# Mutating a nanobody against a bacterial restriction endonuclease

The nanobody covers a largely helical surface of its target, a bacterial restriction endonuclease. Histidine, phenylalanine and leucine side chains lie among lysines and glutamates there, with strands and loops at the edge. All structures and binding outcomes here come from computation, not experiment.

Target sequence: MQRVNSEKENGFVKDEKVKVAAVKYRRIKEINTVRNDFIETLIFEKNNNILPTLNHRRGVDFFINGVSFDQKVAKSPTNEFKRHFKDEWREVAIKKPELVAEYLYKYQDEGRFGADPRLLVVYIDEDVSIDKIREIINKTDLNNPLEINFTYKHKNLGEKNYKVPCFVILLHN

Starting nanobody: QVQLVESGGGLVQVGGSLRLSCVVSGSDFDDAILGWYRQAPGKRREMVADILPSGRANYAGSVKGRFTISRDNAKKTSYLQMNNVKPEDTGVYYCRLFDRGSYWGQGTQVTVSS

Here is the predicted structure of the unmutated complex.
């Protein structure tokens, strides 16, 4: 989000630090959008049993062997994951992707709660290159989903147990 | 073929101690995260403690300072030392192993009596 718009009024003071920050923010946003479209395209190209939903938005549900999966992109495994595993969180995430998925389901916001099957794309390293993302996705098995068991504490409905099929793609160097 | 067998549960007086054991077979124990969970009557299963391959342990706030999780890789065994037990510690205790999947034991009952 822009913190300061471009010059709009006569006589306001220019702040070059603010202009540089705004340009940097927009460029990061543009790069992330291109990366998400690229990831989506690579997933569609994996198998002929992967079908996009007919959605007039850019939302992506994949049909994989007849099951609809919502694609979700996460910038990290969750703050709760990082706090629990501390300085070992990166190694744990890479070695145990189903645990990453468990945390992402367990700690989702109440207003955005879902227990649908998901294809989770999770950044472990923020600076993963396009070539590395291509390599990871090309090597990912999208025929055998993980089974994720989690308990979610609903504010008005109490705790409920869920079991969902899930694919996890970890983006790391 | 992964099996987890808990033992050591039973009746214990308030303020007493009890040690639970979980013997694991059929997995790469050394790379696994070992955990202990419990389920009190009428409540959901909750994490009590876990221990990473490095030996670093994490505890639920309700047991911190009273319980100690440990692992013996040579014996493929996870231990939960329960000290200064309280009535709230009553429940079925489950061993959990995280490796290339998540595996659970059948549970061992712990009952804290006054």
């Amino acid at each position: 989000m822009q913190r300061v718009n471009s010059e709009k009024e006569n006589g306001f003071v220019k702040d070059e630090k603010v202009k540089v920050a705004a340009v940097k923010y927009r460029r990061i946003k543009e790069i992330n959008t291109v990366r998400n479209d690229f990831i989506e395209t690579l997933i569609f190209e994996k198998n002929n049993n992967i079908l996009p939903t007919l959605n007039h938005r850019r939302g992506v549900d994949f049909f994989i062997n007849g099951v609809s999966f919502d694609q979700k992109v996460a910038k990290s495994p969750t703050n709760e994951f990082k706090r629990h595993f501390k300085d070992e969180w990166r190694e744990v995430a890479i070695k145990k992707p189903e645990l990453v998925a468990e945390y992402l389901y367990k700690y989702q916001d109440e207003g955005r709660f879902g227990a649908d099957p998901r294809l989770l794309v999770v950044y472990i390293d923020e600076d993963v290159s396009i070539d590395k993302i291509r390599e990871i996705i090309n090597k990912t098995d999208l025929n055998n989903p993980l089974e994720i068991n989690f308990t979610y504490k609903h504010k008005n409905l109490g705790e409920k147990n869920y079991k969902v099929p899930c694919f996890v793609i970890l983006l790391h160097n | 073929q992964v099996q987890l067998v808990e033992s050591g549960g039973g009746l214990v007086q308030v303020g007493g101690s009890l040690r639970l054991s979980c013997v694991v077979s059929g997995s790469d124990f050394d790379d696994a995260i070992l955990g202990w969970y419990r389920q009190a009557p009428g409540k959901r299963r909750e994490m009590v403690a876990d221990i990473l391959p490095s030996g670093r342990a994490n505890y639920a706030g309700s047991v911190k300072g009273r319980f100690t999780i440990s692992r013996d890789n040579a014996k493929k065994t996870s231990y939960l030392q329960m000290n200064n037990v309280k009535p709230e510690d009553t429940g079925v205790y489950y061993c959990r192993l995280f490796d290339r999947g998540s595996y659970w034991g059948q549970g061992t009952q712990v009952t804290v009596s006054s």

Numbering is sequential along each chain and follows no antibody scheme. Mutations always refer to the binder. Each candidate is made from, and compared with, the current lead, which at first is the starting nanobody.

## Leu52Ile/Phe98Val

Binder Leu52 in CDR2 packs against target Phe85 and Glu88, while Phe98 in CDR3 rests on target Lys96, Glu98 and Leu99. The pair of mutations is predicted to be beneficial and becomes the current lead. Ile52 and Val98 keep the same partners, although binder Arg56 loses its salt bridge to target Asp87. Compact, branched side chains may fit these surfaces better, but neither mutation can be credited alone.

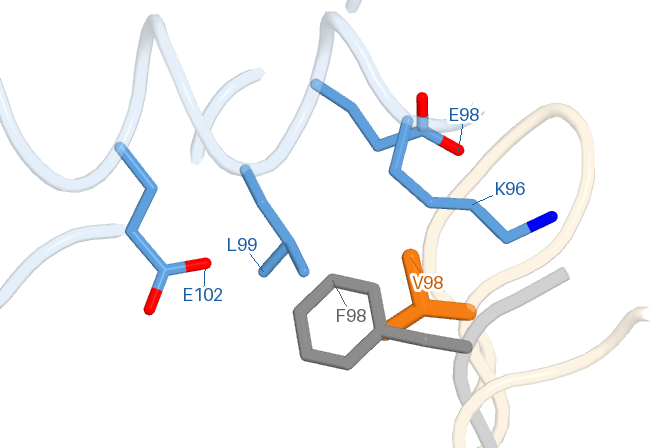
Phe98Val near target Lys96, Glu98, Leu99 and Glu102, with the old side chain gray, the new one orange and target residues blue. In every panel, a dashed line is a polar contact in that particular model; the text counts only contacts that most of the models share.

## Asp31Glu/Val98Glu

In CDR1, Asp31 makes a backbone hydrogen bond to target Lys96, and binder Val98 packs on target Lys96, Glu98 and Leu99. This candidate is expected to be a much weaker binder. No reliable pose emerges. A carboxylate placed beside the target's Leu99 and Glu98 is a plausible cause, though the longer side chain at 31 may contribute.

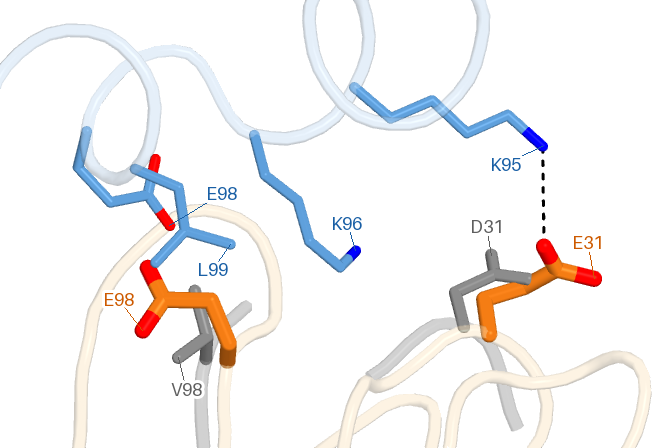
Val98Glu and Asp31Glu with target Lys95, Lys96, Glu98 and Leu99.

## Ile33Phe/Val98Ile

Both mutations enlarge side chains that touch target Lys96: Ile33 in CDR1, and Val98, which also meets target Glu98 and Leu99. The calculation strongly disfavors the candidate. Its placement on the target is uncertain, so crowding around that lysine is only a conjecture.

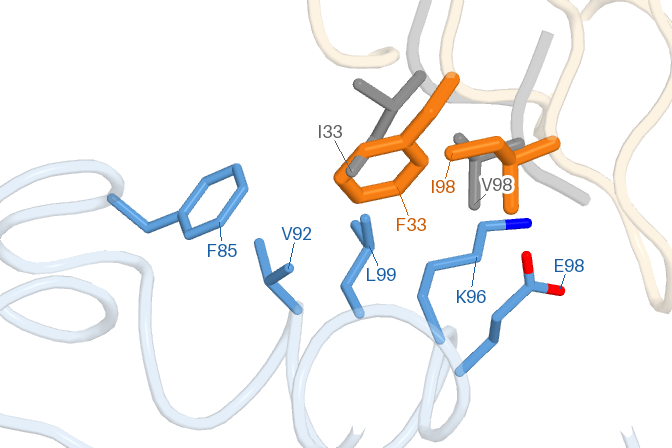
Val98Ile and Ile33Phe with target Phe85, Val92, Lys96, Glu98 and Leu99.

## Ile52Leu/Val98Tyr

Leucine returns at 52, where isoleucine contacts target Phe85 and Glu88, and tyrosine replaces the valine lying against target Lys96, Glu98 and Leu99. The candidate underperforms badly in silico. Leu52 keeps both partners, but Tyr98 retains only Leu99, and binder framework residue Arg44 comes close to the like-charged target Lys153. Since the starting phenylalanine reaches the same partners as valine, the tyrosine hydroxyl is a likelier obstacle than the ring itself.

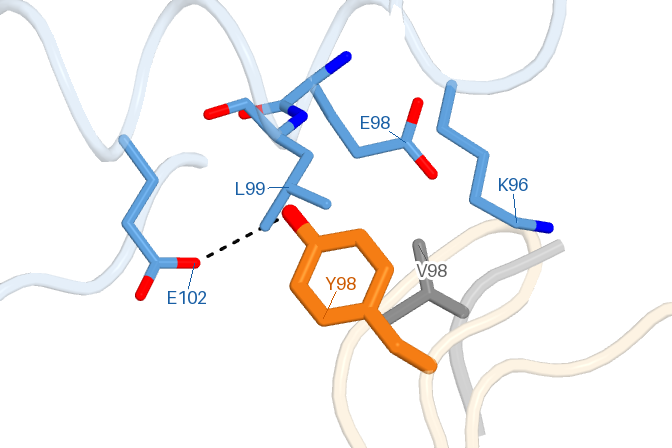
Val98Tyr with target Lys96, Glu98, Leu99 and Glu102.

## Gly101Arg

Gly101 in CDR3 has no side chain and makes a backbone hydrogen bond to target Glu98. Arginine here outperforms the current lead in silico and is carried forward.

Arg101 packs on target Leu146, suggesting that its long aliphatic stem reaches nonpolar surface unavailable to glycine. Elsewhere, binder Asp31 gains a salt bridge to target Lys95, and binder Arg56 gains packing on target Phe85 and a hydrogen bond to the His84 backbone. These gains apparently outweigh the lost packing of binder Val98 on target Glu98 and the lost salt bridge from binder Asp99 to target Lys96.

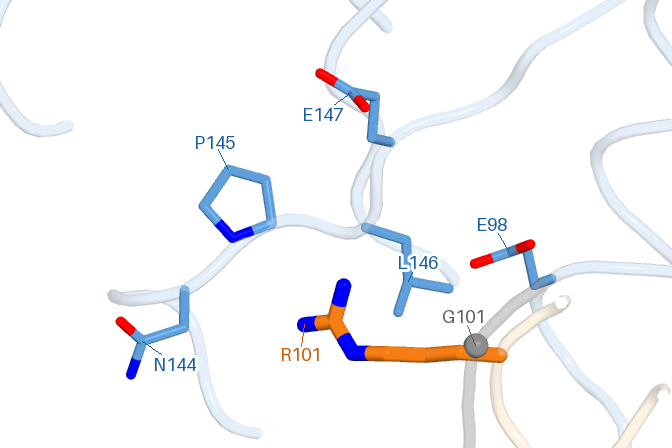
Gly101Arg with target Glu98, Asn144, Pro145, Leu146 and Glu147.

## Arg100Gly

The neighboring CDR3 residue, Arg100, lies against target Pro97. Removing its side chain is predicted to be strongly deleterious. Gly100 and Arg101 now make backbone hydrogen bonds to target Glu98, while binder Ser102 loses its own, and binder Arg56 gives up its His84 hydrogen bond and Phe85 packing. Despite some new packing elsewhere, losing the proline contact and loosening the loop probably unsettle the interface.

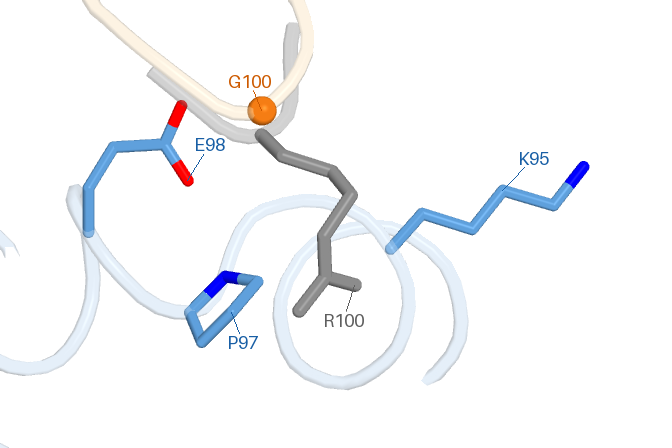
Arg100Gly with target Lys95, Pro97 and Glu98.

## Asp50Asn

Asp50 in CDR2 both hydrogen-bonds to and packs against target His84. Asparagine preserves its shape but removes the charge. A far weaker binder is expected, and the model finds no dependable pose. The sensitivity to so small a change suggests that the histidine needs a carboxylate partner.

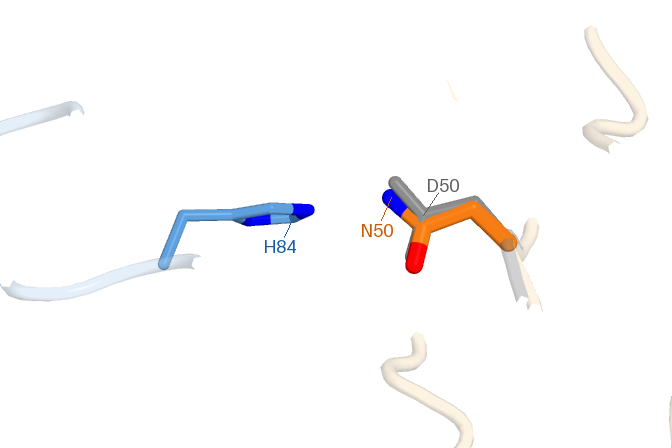
Asp50Asn beside target His84, with the variant laid onto the earlier design's pose.

## Arg96Tyr/Val98Ile

In CDR3, Arg96 forms a salt bridge with target Glu102, and Val98 now packs on target Lys96 and Leu99. This combination is heavily disfavored by the calculation. The complex cannot be modelled with confidence. Tyrosine cannot supply the salt bridge, but Val98Ile also appears in an earlier poorly placed candidate, so either mutation could be responsible.

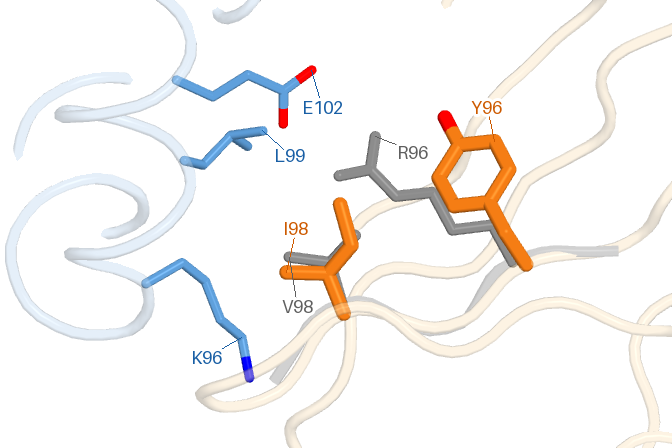
Val98Ile and Arg96Tyr with target Lys96, Leu99 and Glu102.

## Asn58Phe

Asn58 in CDR2 packs on target His84 and hydrogen-bonds to its backbone. Phenylalanine is predicted to be highly deleterious. The ring spreads over target His84, Phe85 and Glu88, but cannot make the hydrogen bond. Binder Asp50 stops packing on His84, Ile33 leaves Phe85, and Asp31 loses its salt bridge to Lys95. The ring seems to gain contact by displacing better-matched neighbors.

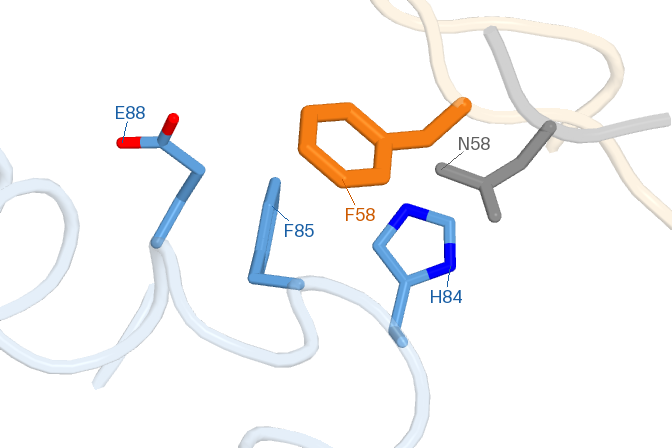
Asn58Phe with target His84, Phe85 and Glu88.

## Asp50His

Histidine replaces the aspartate that packs on and hydrogen-bonds to target His84. In silico, the candidate falls far short of the current lead. As with asparagine, no convincing pose is found. Both substitutes can form hydrogen bonds but lack negative charge, which supports the inference that the carboxylate matters.

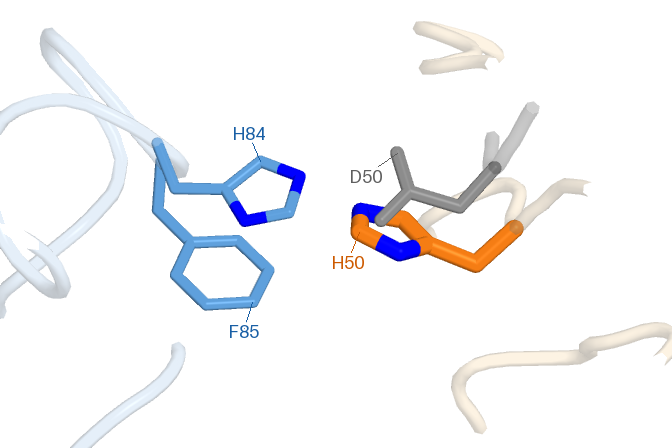
Asp50His with target His84 and Phe85.

## Ala32Glu/Ile33Tyr

Within CDR1, Ala32 only grazes target Lys96, whereas Ile33 packs on target Phe85 and Lys96. The calculation disfavors this pair by a wide margin. Glu32 remains marginal, forming no salt bridge, and Tyr33 trades Lys96 for Leu99. Binder Asp50, Arg56 and Asn58 each lose contact of some kind with target His84 or Phe85. An aromatic ring at 33 may be too bulky, consistent with the Ile33Phe candidate, although neither substitution is tested alone.

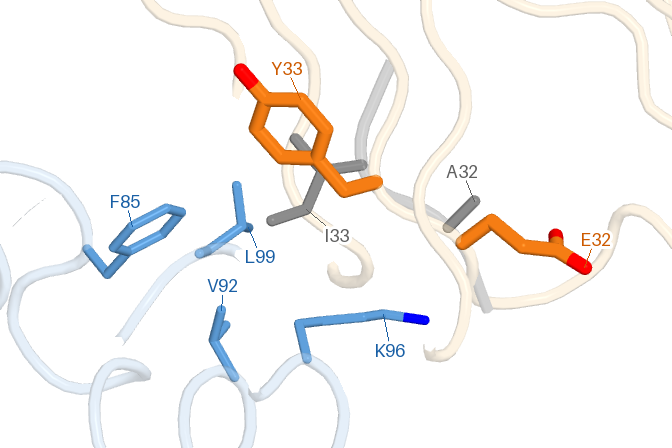
Ile33Tyr and Ala32Glu with target Phe85, Val92, Lys96 and Leu99.

## Ser54Gln/Arg56Thr

In CDR2, Ser54 makes only glancing contact with target Glu88. Arg56 forms a salt bridge with that glutamate, hydrogen-bonds to the backbone of target His84 and Phe85, and packs on Phe85 and Lys86, despite the latter's like charge. The double mutant is expected to be a weaker binder. Gln54 finds a hydrogen bond to target Glu91, but Thr56 merely brushes Glu88. The new bond probably cannot replace the arginine's network.

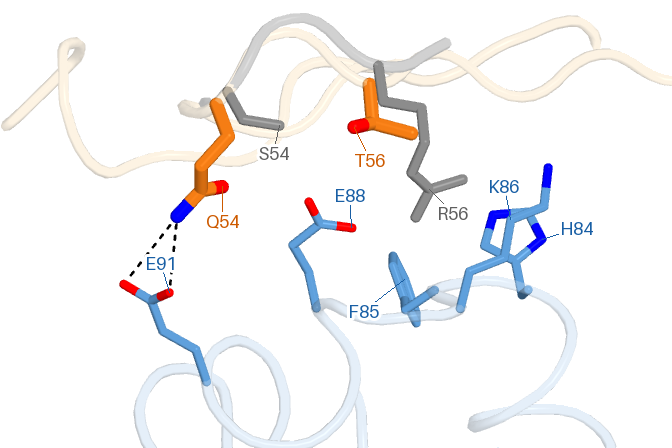
Arg56Thr and Ser54Gln with target His84, Phe85, Lys86, Glu88 and Glu91.

## Arg100Lys

Lysine takes the place of the CDR3 arginine that rests on target Pro97. The exchange is predicted to be neutral, and the current lead is retained. Lys100 keeps the proline contact, and binder Asp99 regains its salt bridge to target Lys96. Taken with the glycine result, this suggests that a long, basic side chain suffices, with no special need for the guanidinium group.

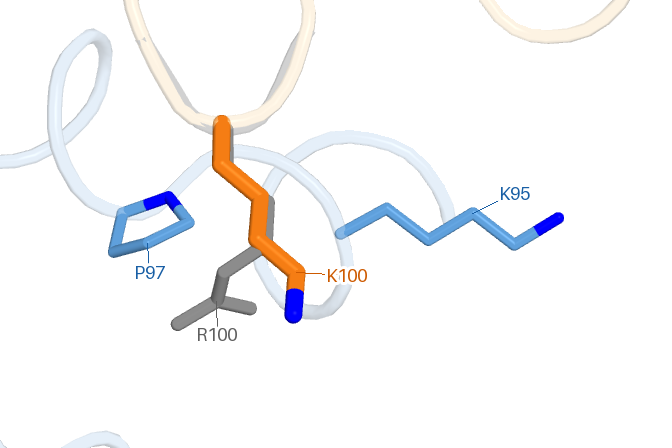
Arg100Lys with target Lys95 and Pro97.

## Ser54Thr/Asn58Phe

Threonine replaces Ser54, at the fringe of target Glu88, and phenylalanine again replaces Asn58, which hydrogen-bonds to the target His84 backbone. The candidate underperforms severely in silico. Thr54 makes no persistent contact, while Phe58 covers target His84, Phe85 and Glu88, with the same losses at binder Asp31, Ile33 and Asp50 as before. Asn58Phe alone is probably enough to explain the result.

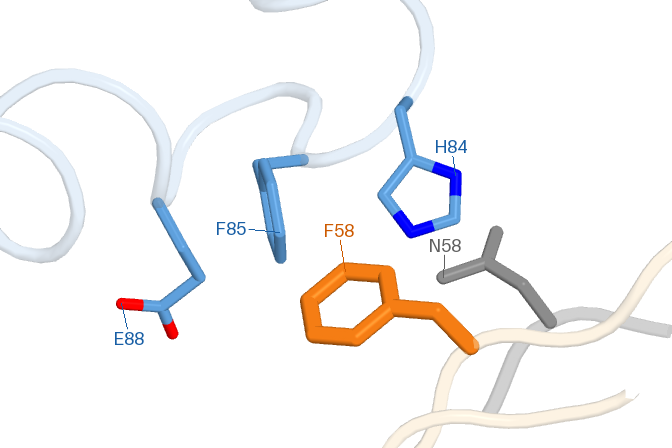
Asn58Phe with target His84, Phe85 and Glu88.

## Arg56Phe

This mutation isolates Arg56, whose contacts span target His84, Phe85, Lys86 and Glu88. It is predicted to be sharply deleterious. Phe56 keeps only the packing on Lys86. Relieving the like-charge contact with that lysine appears to be worth much less than the lost salt bridge and backbone hydrogen bonds.

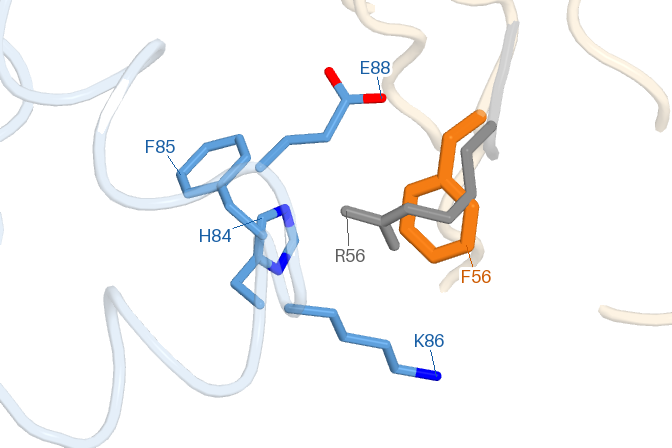
Arg56Phe with target His84, Phe85, Lys86 and Glu88.

## Ile52Leu/Ser102Gln

Binder Ile52 packs on target Phe85 and Glu88, and Ser102 in CDR3 makes a backbone hydrogen bond to target Glu98. The calculation disfavors the pair. Both new residues preserve these contacts, and Gln102 adds a hydrogen bond to target Glu102. However, binder Asn58 loses its bond to the His84 backbone and Arg101 leaves Leu146. These indirect losses may explain the decline, though they cannot be assigned to either mutation.

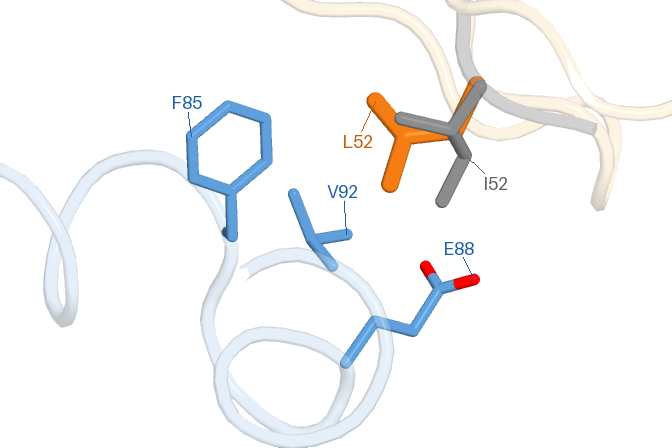
Ile52Leu with target Phe85, Glu88 and Val92.

## Arg56Tyr/Ser102Gly

Tyrosine replaces the arginine that engages target His84, Phe85, Lys86 and Glu88, and glycine replaces the serine linked to target Glu98 by a backbone hydrogen bond. The expected result is a much weaker binder. No trustworthy pose is obtained. Loss of Arg56 fits the other results at that position, although added CDR3 flexibility may contribute.

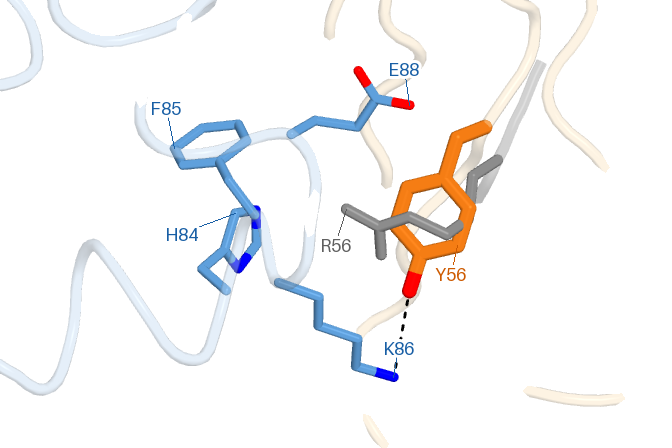
Arg56Tyr with target His84, Phe85, Lys86 and Glu88.

## Leu52Ile/Phe98Val/Gly101Arg

The best design overall carries these three mutations. It is expected to be a far stronger binder than the starting nanobody, and its interface is modelled with confidence.

Final nanobody: QVQLVESGGGLVQVGGSLRLSCVVSGSDFDDAILGWYRQAPGKRREMVADIIPSGRANYAGSVKGRFTISRDNAKKTSYLQMNNVKPEDTGVYYCRLVDRRSYWGQGTQVTVSS

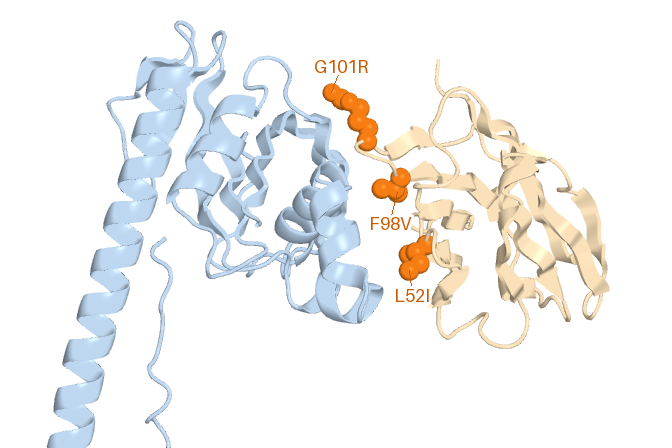
The whole final complex, with the target pale blue, the binder pale orange and side chains that differ from the start as orange spheres.

## What the target wants from a binder

Around target His84, Phe85 and Glu88, the predictions favor precisely matched polar groups in CDR2: a carboxylate at binder position 50, arginine at 56 and a small hydrogen-bonding amide at 58. Single mutations support each preference.

On target Phe85, Lys96 and Leu99, they favor branched aliphatic side chains, namely Ile33, Ile52 and Val98, although this evidence comes only from paired mutations. In CDR3, long basic residues are preferred: arginine or lysine at 100 against target Pro97, and arginine at 101 against target Leu146. The modelled interface also includes salt bridges from binder Asp31, Arg44 and Arg96 to target Lys95, Glu159 and Glu102, respectively, none tested in isolation.

The predictions argue against removing the charge at 50, placing aromatic rings at 56 or 58, or putting glycine at 100. More tentatively, they disfavor aromatics at 33 and glutamate, tyrosine or isoleucine at 98. New contacts tend not to pay when they disturb the network around target His84 and Phe85.